The starting design is a 69-residue minibinder that rests its second and third helices against the target, a phosphate ABC transporter substrate-binding protein.

Target sequence: MAITTRSMKQNLPALILAAMLAGGWAASASAEVVVIGNKADSVSQLTPEQAEEIYLAKTTTLPDGSPVEVVDLPADNSVRNEFYQNVTGKDASQVKAYWAKRVFTGQGTPPETKPTEAAVVQWVAAGKGRIGYVSPAAADGSVKILLKKKE

Starting design: SDEDYKKFIKKIFKKILKKILKIFGDENEETVEKEYKTFSRLADMMSPSELPFLLFMQFLLIIKKKLNQ

On binder helix 2, Thr38 touches target Val103 and hydrogen-bonds to Thr109, while Arg41 lies along the target loop from Thr109 to Glu112, hydrogen-bonding to the Pro110 backbone. Binder Leu42 meets target Trp99, Ala100 and Val103, and Met45 meets Lys96, Trp99 and Pro110. Met46, in the following loop, also touches Lys96. On binder helix 3, Glu50 forms a salt bridge with Lys96, while Leu54, Met57 and Leu61 surround target Phe104.

All structures are predictions, and every binding verdict is computed from their interfaces, not measured. Each mutant is made from and compared with the reference, the best design so far. Mutations are always in the binder, and residues numbered above 69 are the target's.

Q: What happens on changing arginine 41 to histidine?

A: Predicted affinity is far lower. The mutant has no reliable placement on the target, perhaps because histidine is too short to reproduce arginine's loop contacts.

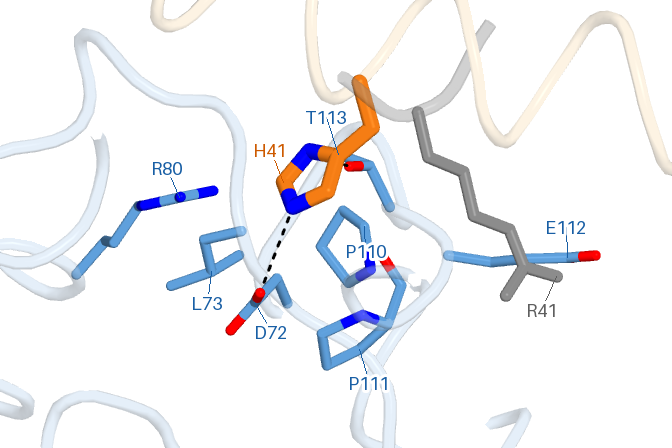
Arginine 41 to histidine near target Pro110 and Glu112, with the old side chain gray, the new one orange and target residues blue. These views use one predicted model apiece and draw its polar contacts as dashes; some don't hold up in repeat predictions, and the text doesn't count them.

Q: What about leucine 42 to phenylalanine, methionine 45 to leucine and glutamate 50 to phenylalanine together?

A: This mutant is predicted to bind much more weakly. Its position is uncertain. Two side chains against Trp99 change shape and the charge that paired with Lys96 disappears, but their effects cannot be separated.

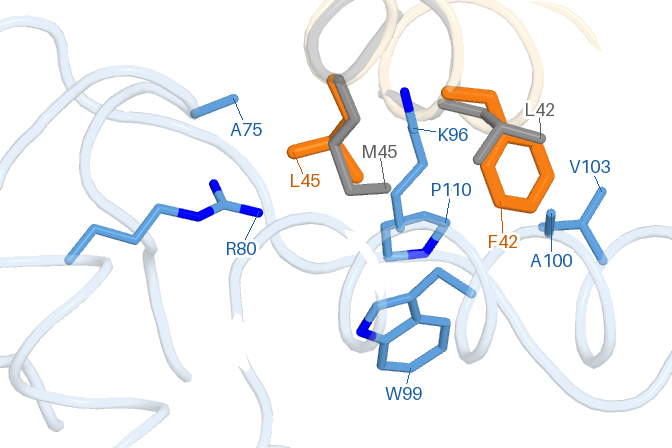
Leucine 42 to phenylalanine and methionine 45 to leucine, overlaid on the earlier pose near target Lys96 and Trp99.

Q: How does combining lysine 37 to leucine, arginine 41 to lysine and leucine 42 to serine fare?

A: It is a far poorer predicted binder. No convincing complex emerges. Lys37 only grazes Thr109, so the altered loop contact at 41 and the loss of hydrophobic bulk at 42 are likelier causes.

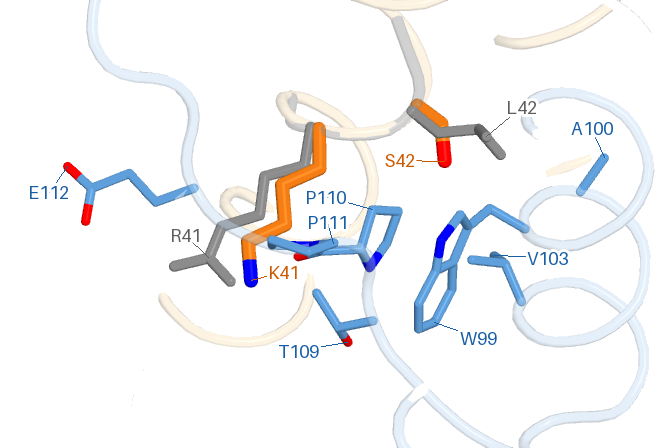
Leucine 42 to serine and arginine 41 to lysine, overlaid on the earlier pose near target Trp99 and Pro110.

Q: What follows from arginine 41 to glutamate?

A: The mutant is much less likely to bind, by the model. It finds no dependable pose. Glutamate cannot donate arginine's hydrogen bond, and its negative charge may repel target Glu112.

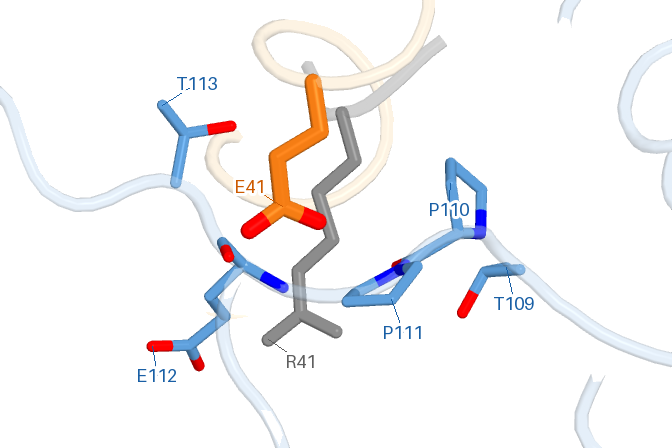
Arginine 41 to glutamate beside target Pro110 and Glu112.

Q: What does tyrosine 5 to phenylalanine do?

A: Predicted affinity is essentially unchanged, and the reference stays. Neither side chain, on helix 1, makes lasting contact with the target.

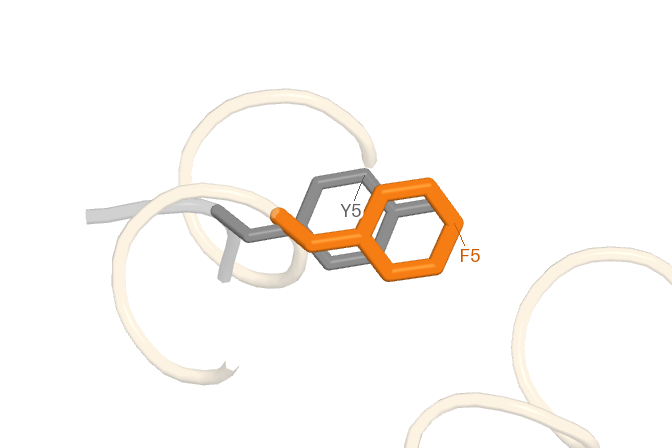
Tyrosine 5 to phenylalanine, with no target residue near enough to draw.

Q: And arginine 41 to lysine on its own?

A: A much weaker binder is expected. The model cannot place it with confidence. Positive charge alone seems insufficient, and arginine's broad, flat tip may suit the proline-containing loop better.

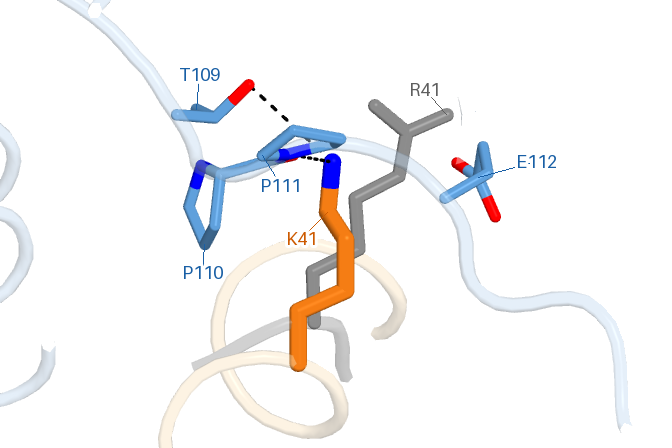
Arginine 41 to lysine beside the target loop from Thr109 to Glu112.

Q: What comes of aspartate 44 to glutamate, glutamate 50 to asparagine and glutamine 58 to leucine?

A: Predicted affinity is far lower. The pose becomes uncertain. Asp44 only brushes Ala75, as Gln58 does Val103 and Phe104, so losing the Glu50 salt bridge is a plausible but unisolated cause.

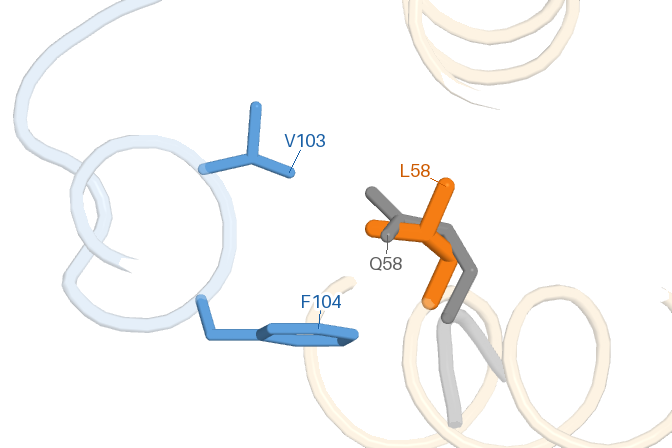
Glutamine 58 to leucine near target Val103 and Phe104.

Q: How do leucine 54 to phenylalanine, glutamine 58 to arginine and phenylalanine 59 to leucine perform together?

A: The mutant is a poorer predicted binder. Position 54 still touches Phe104, Arg58 packs there too and hydrogen-bonds to the Val103 backbone, and position 59 stays off the interface. These contacts do not explain the decline.

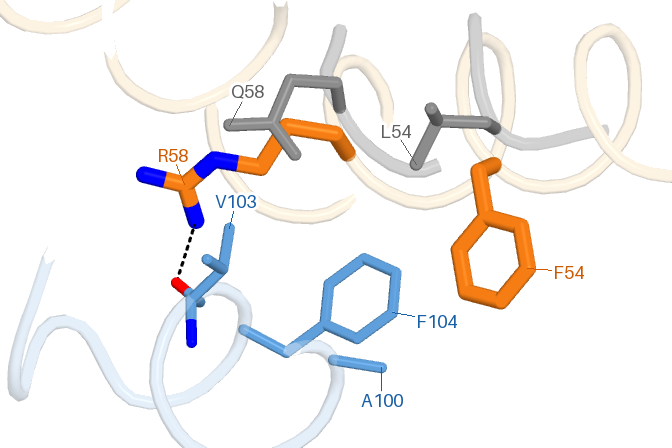
Glutamine 58 to arginine and leucine 54 to phenylalanine around target Val103 and Phe104.

Q: What is the effect of leucine 61 to phenylalanine?

A: This mutant is predicted to bind more tightly and becomes the reference. Where leucine touched only Phe104, the ring also reaches Thr105 and Gly106, and binder Leu42 gains contact with Phe104. Fuller packing around that target ring probably helps.

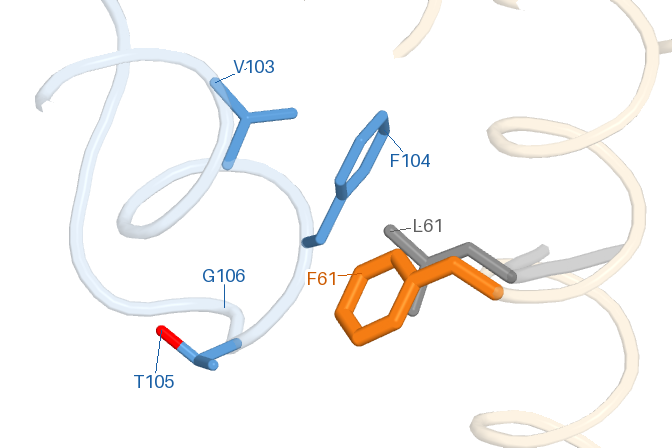
Leucine 61 to phenylalanine beside target Phe104, Thr105 and Gly106.

Q: With Phe61 in place, how does arginine 41 to lysine fare?

A: It is expected to be a far weaker binder. Lysine keeps the Pro110 backbone hydrogen bond and adds one to Thr109, and both it and Lys37 form salt bridges with Glu112. However, packing on Pro111 and the Thr38 hydrogen bond to Thr109 are lost. Extra charge pairs apparently cannot replace arginine's fit.

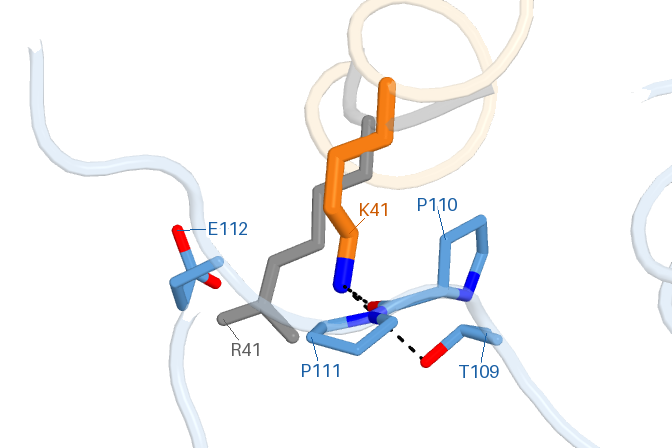
Arginine 41 to lysine against target Thr109, Pro110, Pro111 and Glu112.

Q: What happens with glutamine 58 to phenylalanine?

A: Predicted affinity is higher, so the reference now carries Phe58 and Phe61. Glutamine hardly reached Val103 and Phe104, whereas phenylalanine packs against both. A large nonpolar face likely suits this hydrophobic patch.

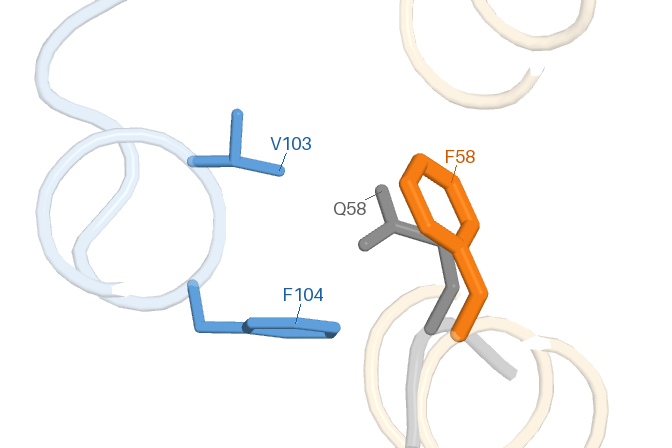
Glutamine 58 to phenylalanine beside target Val103 and Phe104.

Q: What about threonine 38 to valine, phenylalanine 58 to threonine and phenylalanine 61 to lysine?

A: By the model, binding is far less likely. Val38 keeps Val103 but loses threonine's hydrogen bond to Thr109. Thr58 scarcely reaches Phe104, and Leu42 loses it, although Lys61 still touches it. Any of these changes could contribute.

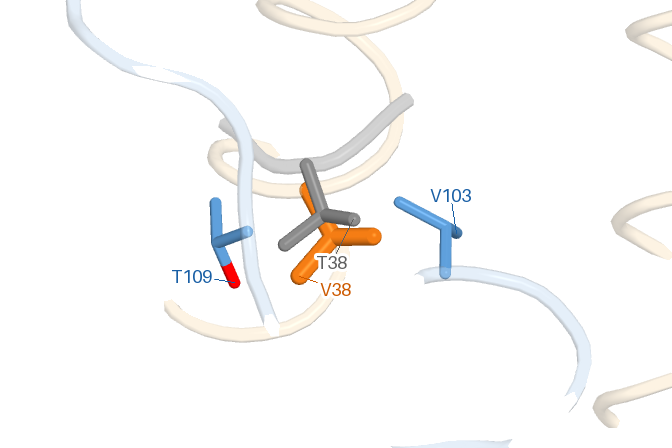
Threonine 38 to valine near target Val103 and Thr109.

Q: What does phenylalanine 58 to leucine do?

A: The mutant is predicted to bind much more weakly. Leucine keeps Phe104 but misses Val103, and binder Leu42 again loses Phe104. Hydrophobicity alone seems not to match the ring's reach.

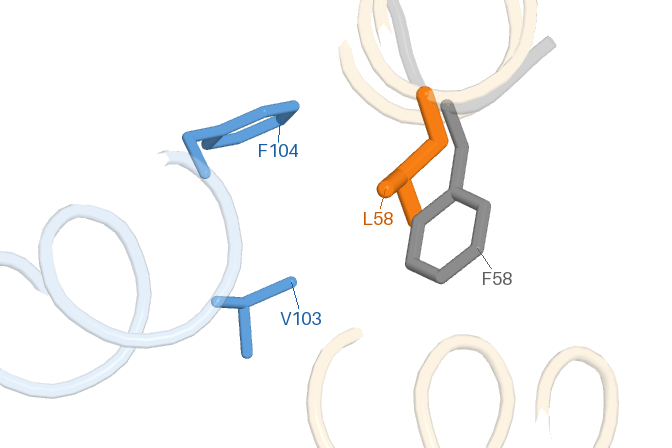
Phenylalanine 58 to leucine beside target Val103 and Phe104.

Q: How does arginine 41 to threonine turn out?

A: Predicted affinity is much lower. No trustworthy pose remains, and threonine is probably too short to span Pro110, Pro111 and Glu112 as arginine does.

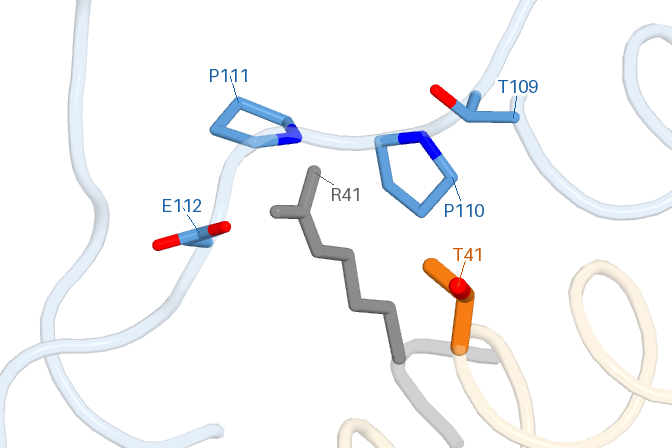
Arginine 41 to threonine near target Pro110, Pro111 and Glu112.

Q: What follows from methionine 45 to phenylalanine, proline 48 to valine and phenylalanine 61 to tyrosine?

A: The result is a far poorer predicted binder. Phe45 retains Trp99 and Pro110 but trades Lys96 for Arg80 and Val95. Tyr61 stays on Phe104 and adds a hydrogen bond to the Val103 backbone, while position 48 makes no steady contact. The rigid ring at 45 may fit badly, though it is not tested alone.

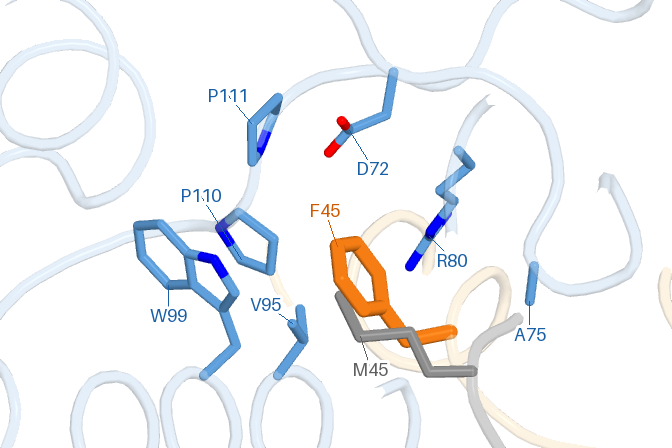
Methionine 45 to phenylalanine among target Arg80, Val95, Trp99 and Pro110.

Q: And leucine 42 to phenylalanine by itself?

A: A far weaker binder is expected. The ring keeps Trp99 and Ala100 but swaps Val103 and Phe104 for Pro110. Binder Asp44 gains Thr113, while Met45 loses Lys96 and Leu54 loses Phe104, suggesting that the added bulk shifts the whole interface.

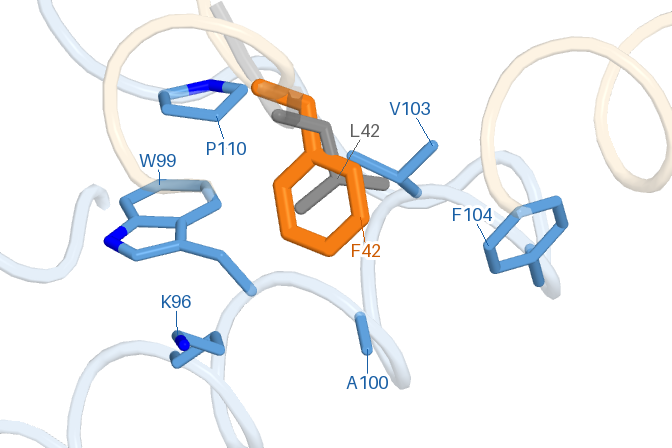
Leucine 42 to phenylalanine among target Trp99, Ala100, Val103 and Pro110.

Q: How do arginine 41 to tyrosine, phenylalanine 58 to tyrosine and phenylalanine 61 to histidine fare together?

A: The mutant is predicted to bind more tightly, and all three mutations enter the reference. Tyr41 gives up Glu112 and the Pro110 backbone hydrogen bond but still packs on both prolines, reaches Trp99, and hydrogen-bonds to Asp72 and Arg80. Tyr58 and His61 preserve their predecessors' contacts.

Elsewhere, binder Lys37 pairs with Glu112, Thr38 gains Pro110 but loses its Thr109 hydrogen bond, and Met45 leaves Trp99 and Pro110. Tyrosine may supply a long, flat shape like arginine's with new polar partners, but no single mutation can be credited.

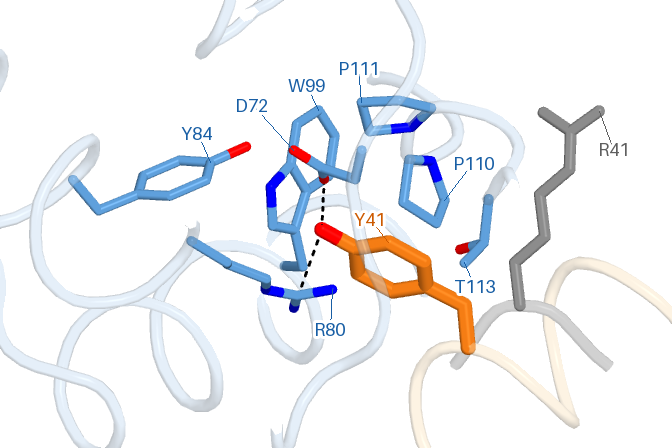
Arginine 41 to tyrosine among target Asp72, Arg80, Trp99, Pro110 and Pro111.

Q: What happens on changing aspartate 44 to proline?

A: Predicted affinity is far lower. The binder has no settled placement. Aspartate only skims Ala75, so the likelier explanation is that proline, lacking a backbone amide hydrogen, distorts helix 2.

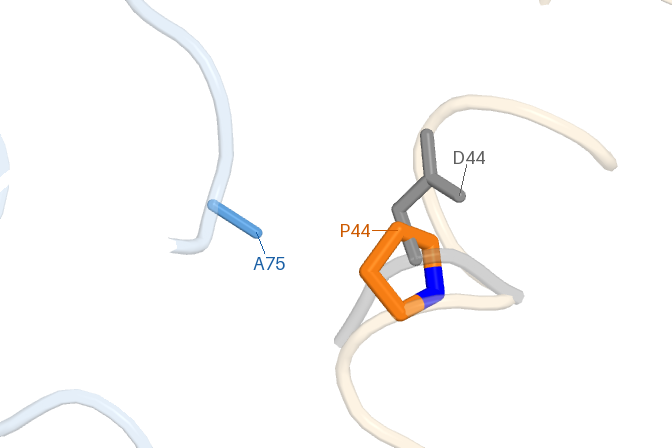
Aspartate 44 to proline, overlaid on the earlier pose near target Ala75.

Q: What about methionine 45 to tyrosine?

A: This mutant is much less likely to bind, by the model. Its pose is unreliable. Flexible methionine lies against Val95 and Lys96, where a rigid ring may not fit.

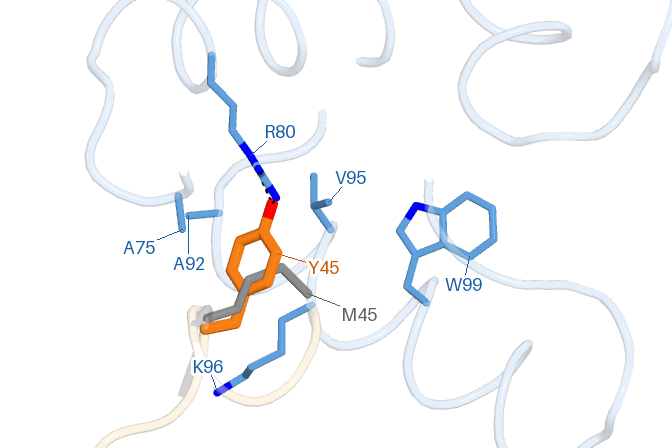
Methionine 45 to tyrosine near target Val95, Lys96 and Trp99.

The best design overall differs from the start by arginine 41 to tyrosine, glutamine 58 to tyrosine and leucine 61 to histidine. Its predicted affinity is far higher than the starting design's, and its interface is modelled with confidence.

Final design: SDEDYKKFIKKIFKKILKKILKIFGDENEETVEKEYKTFSYLADMMSPSELPFLLFMYFLHIIKKKLNQ

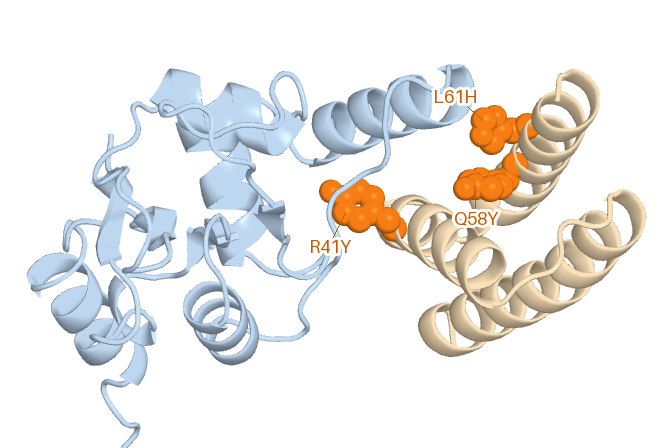
The whole final complex, with the target pale blue, the binder pale orange and side chains that differ from the start as orange spheres.

The predictions favor a binder that covers target Val103 and Phe104, with an aromatic ring at 58, a ring such as phenylalanine or histidine at 61, and Leu54 and Met57 alongside. At 41 they favor a long side chain with a flat surface against target Pro110 and Pro111: arginine or, in the final combination, tyrosine reaching Asp72 and Arg80. Between these sites, they favor keeping Leu42 against Trp99 and flexible Met45 against Lys96. The final design also pairs binder Glu50 with target Lys96 and Lys37 with Glu112, though neither salt bridge is tested alone.

The predictions disfavor histidine, lysine, glutamate or threonine at 41, aromatic rings at 42 or 45, leucine in place of the ring at 58, and proline at 44. In these models, added hydrogen bonds and salt bridges are no guarantee of improvement, and shape appears to matter more.